# Minibinder variants against an Actinomycetes SH3 domain-containing protein

The target is an SH3 domain-containing protein from Actinomycetes.

Target sequence: MALVVDKYVVIREFDTNVDANVELQNGDWIDISVTGSIWAGVWFTGRNGPNGWPGWSANNDSPLPGAAPFGVLGWTAEDNYFWIGSGMRRTYQNSTLGPGRTRLSFRINDDRPGNGDGAFIAKIQVWR

Starting binder sequence: MRDFTPRENELIKELVKLFKENGVFSPHDAAPISKEVFKAKAGEDITEEDQVDMVLQAFKEYQQ

The predicted pose of the binder on its target:
């Protein structure tokens, strides 16, 4: 395997679709690490890291209901939203993709983005 | 976590009741409700730091 992607992407609190400009294919090894902090704009919450508030559950208007609110999500057309949090290290597989490629984007698991501040930084490595 | 006073516990129960009545599902939904309760009933004795702890406790109880 060779390293085919090695980049940083900024994910701001108010962003709803951050295109990583990364294409994935079945069998790719993905190594994502996320750092940084945001404030989601709720007066009684403090700032959170990429794992959001794991003791709480995002509502049905959120991109990924039931997961922690305000954590980092990934998206592809084939997978819809999926949890990333502070990172993921896995082989990419989606049976509907077949031999094709899909495009990765990010957002925060927030039903009302744009009321806060801050950003996460994702380091993305893909091995193929 | 410190013990809450009887007055603080009364307000926490009120918050849980209001969250249930209004179908609160996220911190964004809880924010205006809790802010109005404290504006009306906290007085000088309950600091903003205490109010934060009280909302977090109410949300924990509500989500169980």
């Amino acid at each position: 395997m060779a390293l085919v992607v090695d980049k940083y992407v900024v994910i701001r609190e108010f962003d709803t679709n951050v295109d990583a400009n990364v294409e994935l294919q079945n069998g790719d090894w993905i190594d994502i690490s996320v750092t940084g902090s945001i404030w989601a704009g709720v007066w009684f919450t403090g700032r959170n890291g990429p794992n959001g508030w794991p003791g709480w559950s995002a509502n049905n208007d959120s991109p990924l209901p039931g997961a922690a609110p305000f954590g980092v999500l990934g998206w592809t057309a084939e997978d819809n939203y999926f949890w990333i949090g502070s990172g993921m290290r896995r082989t990419y597989q989606n049976s509907t993709l077949g031999p094709g490629r899909t495009r990765l984007s990010f957002r925060i698991n927030d039903d009302r983005p744009g009321n806060g501040d801050g950003a996460f930084i994702a380091k993305i490595q893909v091995w193929r | 976590m410190r013990d809450f006073t009887p007055r603080e516990n009364e307000l926490i129960k009120e918050l849980v009741k209001l969250f249930k009545e209004n179908g609160v599902f996220s911190p964004h939904d809880a924010a205006p409700i809790s802010k109005e309760v404290f504006k009306a009933k906290a007085g000088e004795d309950i600091t903003e730091e205490d109010q934060v702890d009280m909302v977090l406790q109410a949300f924990k109880e509500y989500q169980q």

All structures and effects on binding described here come from computation, and none has been measured.

1. H28E ranks worse than the starting design, which remains the reference (the best design so far, on which each mutant is built). In binder helix 2, H28 lies against target A40, V42, F70 and R112 and hydrogen-bonds to D110. The glutamate mutant cannot be placed reliably, so repulsion from the target's acidic D110 is only a possible explanation.

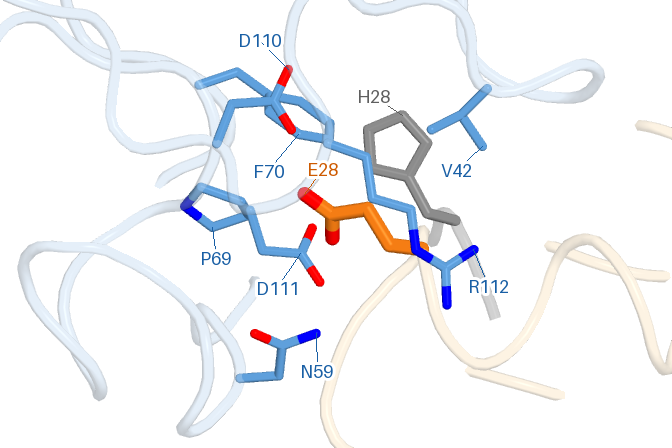
H28E near target V42, F70, D110 and R112, with the old side chain gray, the new one orange and target residues blue. Throughout, dashed lines are the polar contacts of just the one model drawn; some don't hold up in repeat predictions, and the text doesn't count them.

2. Q51I weakens the modelled interaction and is dropped. The glutamine, in binder helix 3, rests against target W43. Isoleucine is more hydrophobic but branches close to the backbone, and may fit this spot less well. Without a trustworthy structure for the mutant, the cause stays uncertain.

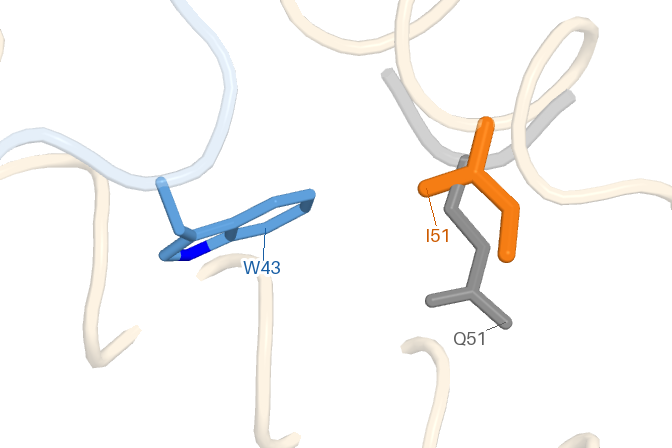
Q51I beside target W43.

3. F59I ranks better and becomes the reference. The phenylalanine in helix 3 touches target W56, whereas isoleucine meets both F44 and W56. Binder V24 and the F25 backbone also reach target W56, and binder P27 reaches target W53, although binder L56 loses target F44 and W56. The smaller side chain may let the binder settle differently against these aromatic rings.

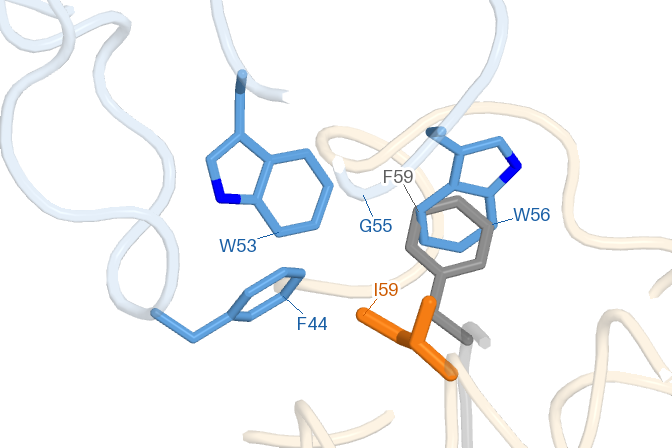
F59I with target F44, W53 and W56.

4. With P27W the modelled interaction gets stronger, and the substitution is carried forward. Proline in helix 2 contacts target V42, F44, W53, W56 and F70. Tryptophan trades V42 for T45 and keeps the rest, its broad ring plausibly covering this aromatic patch more fully. Nearby, binder F25 shifts from target W56 to N59 and N60.

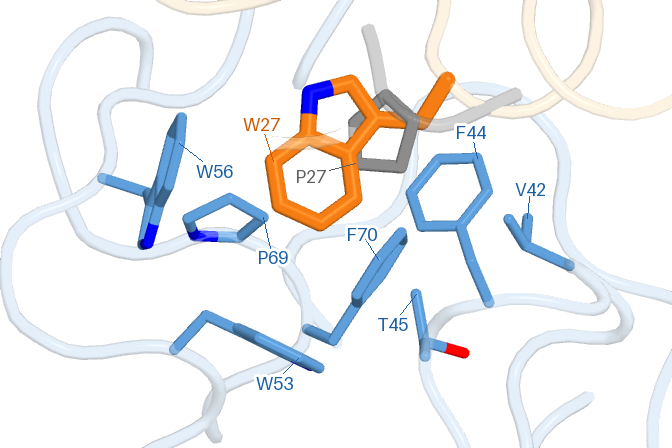
P27W among target F44, T45, W53, W56 and F70.

5. F25N leaves the ranking about the same, so the reference keeps its phenylalanine. Either residue in this binder loop touches target N59 and hydrogen-bonds to it through the backbone. Asparagine exchanges the ring's packing against target N60 and D61 for a hydrogen bond to D61, suggesting that this polar stretch does not need an aromatic partner.

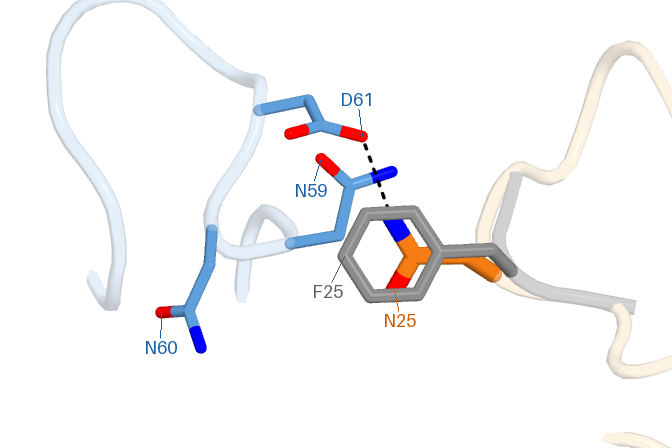
F25N alongside target N59, N60 and D61.

6. F38I makes the modelled interaction much weaker and is discarded. Both side chains reach target W43 from helix 2, but in the mutant binder V52 loses that tryptophan and binder L56 loses target W53. The phenyl ring may support W43 in a way that the shorter isoleucine cannot, a loss that new contacts at binder W27 and H28 apparently fail to offset.

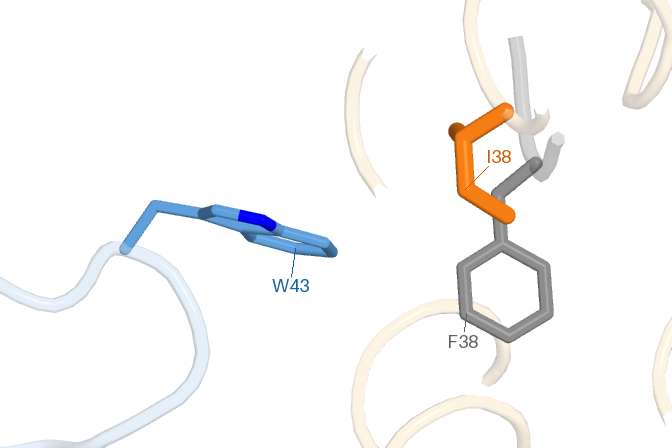
F38I next to target W43.

7. D29N ranks worse, and aspartate stays. In helix 2 it forms a salt bridge with target R112, which the similarly shaped but neutral asparagine reduces to a hydrogen bond. The missing charge is a likely cause, though binder F25 and L56 also lose some packing.

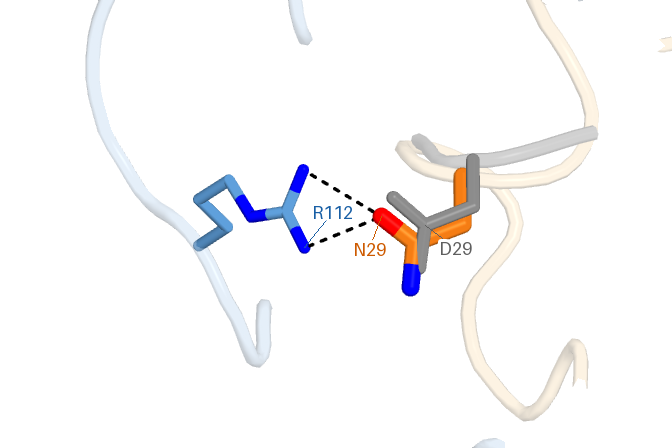
D29N facing target R112.

8. F25T+V52M+L56M strengthens the modelled interaction, giving a new reference. In the binder loop, T25 keeps only the backbone hydrogen bond to target N59. In helix 3, M52 adds target T45 to the W43 and F44 that valine touches, while M56 retains target F44, W53 and W56 and gains a backbone hydrogen bond to W56. Binder H28 and Q63 also bond to the target backbone at R112 and S57, respectively. Flexible methionines may mould well to the aromatic surface, but this mutant alone cannot apportion the credit.

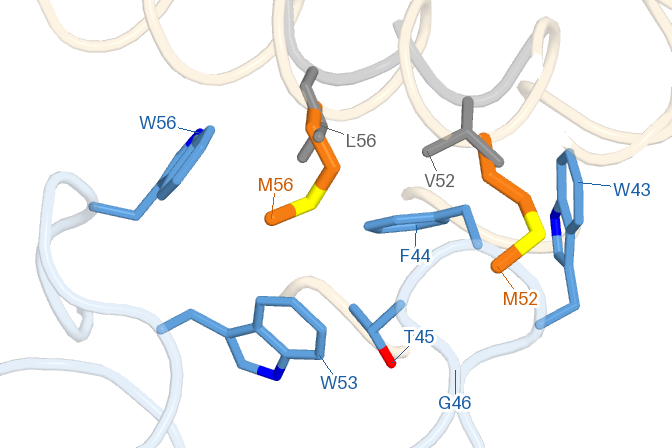
V52M and L56M with target W43, F44, T45, W53 and W56.

9. M52V ranks worse, so methionine is retained. Valine still touches target W43 and F44 but no longer reaches T45. Binder M56 also loses target W53 and its hydrogen bond to target W56, and binder Q63 loses target S57. This reversal isolates position 52 and suggests that the longer side chain helps seat the rest of helix 3.

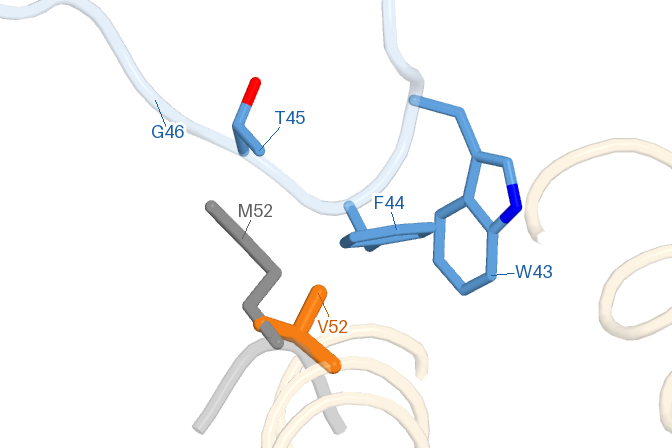
M52V against target W43, F44 and T45.

10. H28Y has little effect on the modelled interaction and is not adopted. Like histidine, tyrosine hydrogen-bonds to target D110 and touches V42 and R112. It bonds to the target backbone at A40 instead of R112, and spreads onto F70, D110, D111 and N115. The extra contacts bring no evident benefit, so a ring that can bond to D110 may be enough.

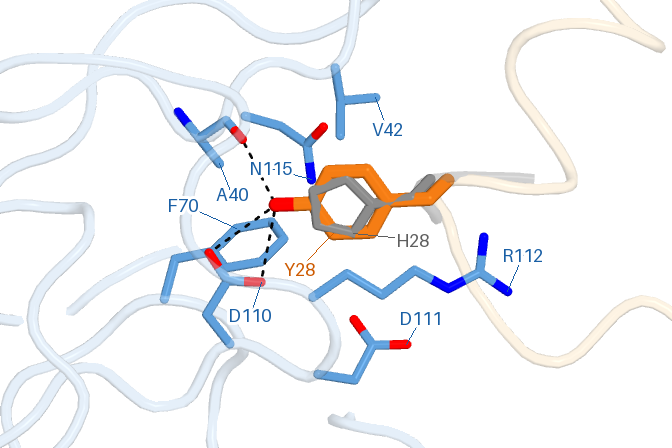
H28Y surrounded by target A40, V42, F70, D110 and R112.

11. The modelled interaction gets weaker with S26K, and the reference stands. Serine in the binder loop hydrogen-bonds to target D111. Lysine instead forms a salt bridge with target D61, while binder W27 loses target V42. An ion pair at the end of a long, mobile side chain may anchor the loop less well than serine's short link.

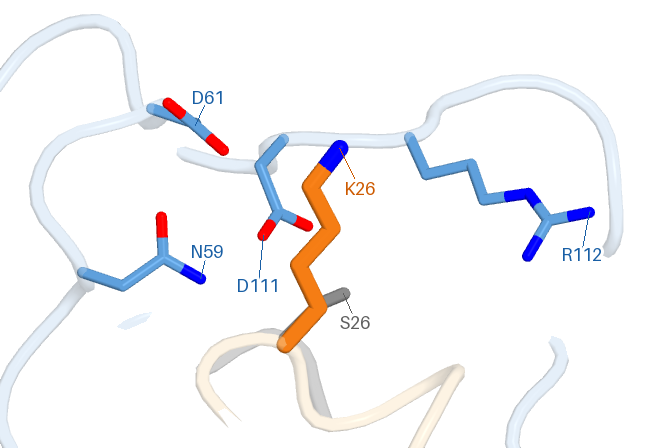
S26K with target N59, D61, D111 and R112.

12. K35R ranks about level with the reference, which keeps lysine. Both residues lie against target W43 from helix 2. Each offers a long chain and a positive charge, so they probably serve the tryptophan ring in much the same way.

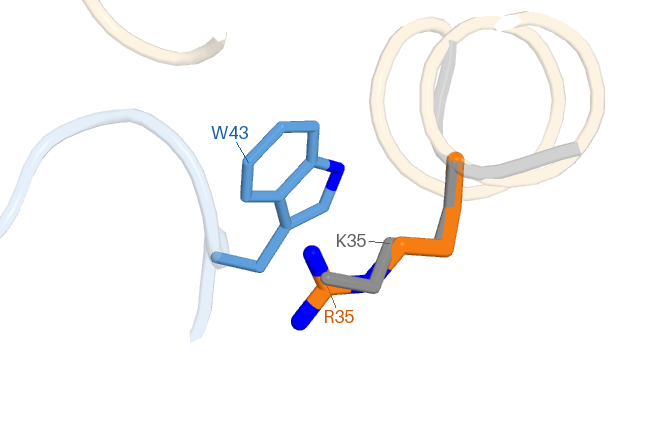
K35R beside target W43.

13. W27I weakens the modelled interaction and is set aside. In the reference, binder W27 spans target V42, F44, T45, W53, W56, P69 and F70. Isoleucine gives up T45, W53 and F70, and binder A31, M52 and M56 lose contacts too. Hydrophobic character alone seems insufficient for so wide a patch.

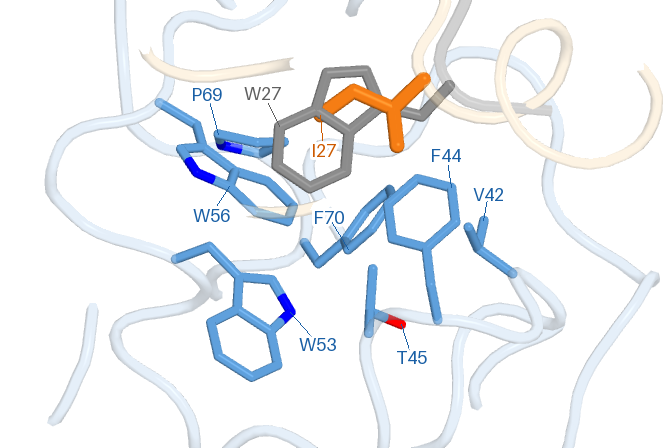
W27I among target V42, F44, W53, W56, P69 and F70.

14. E48K makes no clear difference to the ranking and is not kept. Glutamate and lysine alike only graze target W43 from helix 3, though binder M56 picks up target T45 in the mutant. Tolerance of a charge reversal suggests a peripheral position.

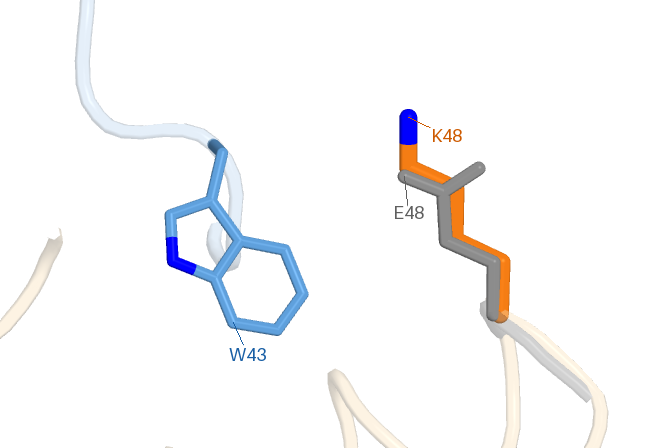
E48K near target W43.

15. With E48R the modelled interaction is essentially unchanged, and glutamate remains. Arginine makes fuller contact with target W43, and binder M56 again reaches target T45. Although arginine often pairs well with aromatic rings, this added contact appears to contribute little.

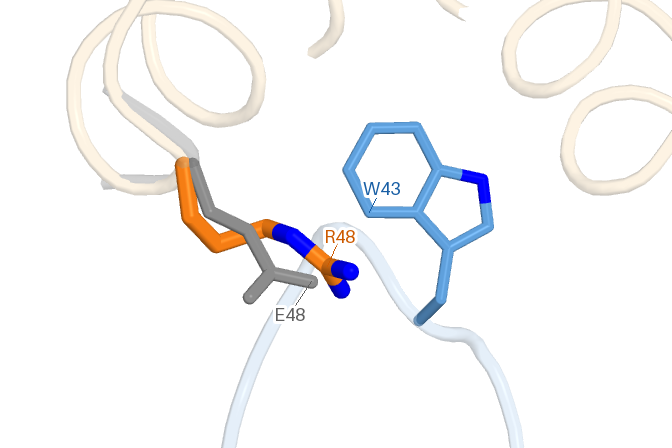
E48R near target W43.

16. W27V ranks worse, leaving tryptophan in place. Valine still touches target V42, F44, W53, W56 and F70 but misses T45 and P69. As with isoleucine, binder A31 loses target F44 and binder M52 loses target T45, which suggests that the large ring both fills the patch and helps position its neighbours.

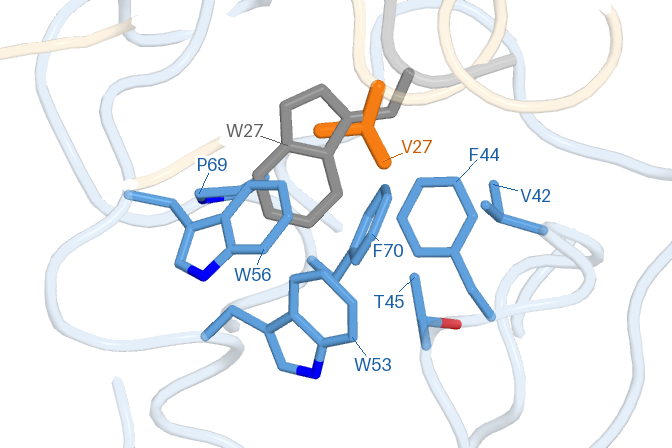
W27V among target F44, T45, W53, W56 and P69.

17. V55F ranks far worse and is rejected. Valine in helix 3 sits against target W43 and F44, whereas phenylalanine leaves W43 and contacts V42, F44 and T45. Target F44 swaps binder W27 and A30 for S34, K35 and F38, and binder A31 loses its backbone hydrogen bond to target W43. The ring is probably too bulky here and forces the central packing to rearrange.

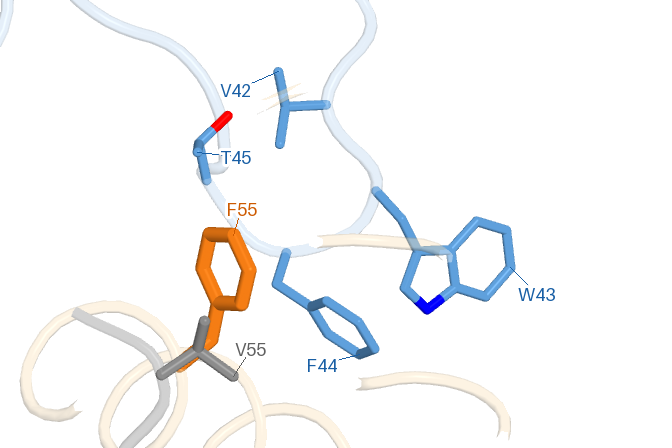
V55F with target V42, W43, F44 and T45.

The best design overall is mutant 8, which carries F25T+P27W+V52M+L56M+F59I relative to the start. It ranks far better than the starting design, and its interface is predicted with confidence.

Final binder sequence: MRDFTPRENELIKELVKLFKENGVTSWHDAAPISKEVFKAKAGEDITEEDQMDMVMQAIKEYQQ

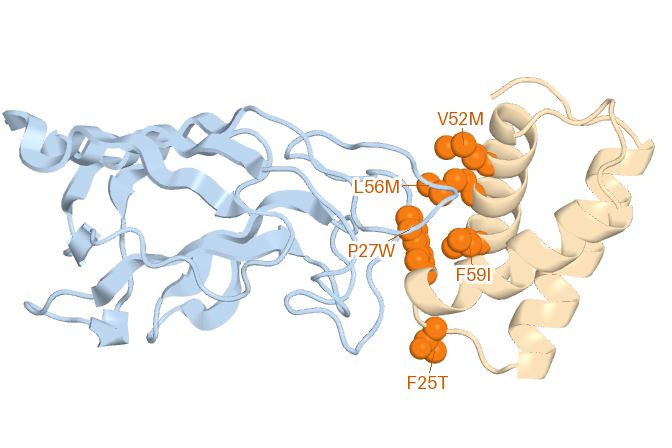
The final complex, with the target pale blue, the binder pale orange and side chains that differ from the start as orange spheres.

The predictions favor a binder that fits helices 2 and 3 closely around the target's aromatic loop residues W43, F44, W53 and W56. On the binder, that means large rings at W27 and F38, a long, flexible methionine at 52, and compact aliphatic side chains at V55 and I59. Glutamine is preferred to isoleucine at 51. Binder T25 and M56 belong to the best design, but their separate contributions are unknown.

Around this core, the predictions favor specific polar partners: serine at binder position 26 for target D111, histidine or tyrosine at 28 for target D110, and a negative charge at 29 for target R112. Binder positions 25, 35 and 48 tolerate the substitutions tried. The changes to avoid are a bulky ring at 55 and loss of the ring at 38 above all, followed by smaller side chains at 27 or 52, glutamate at 28, lysine at 26 and removal of the charge at 29.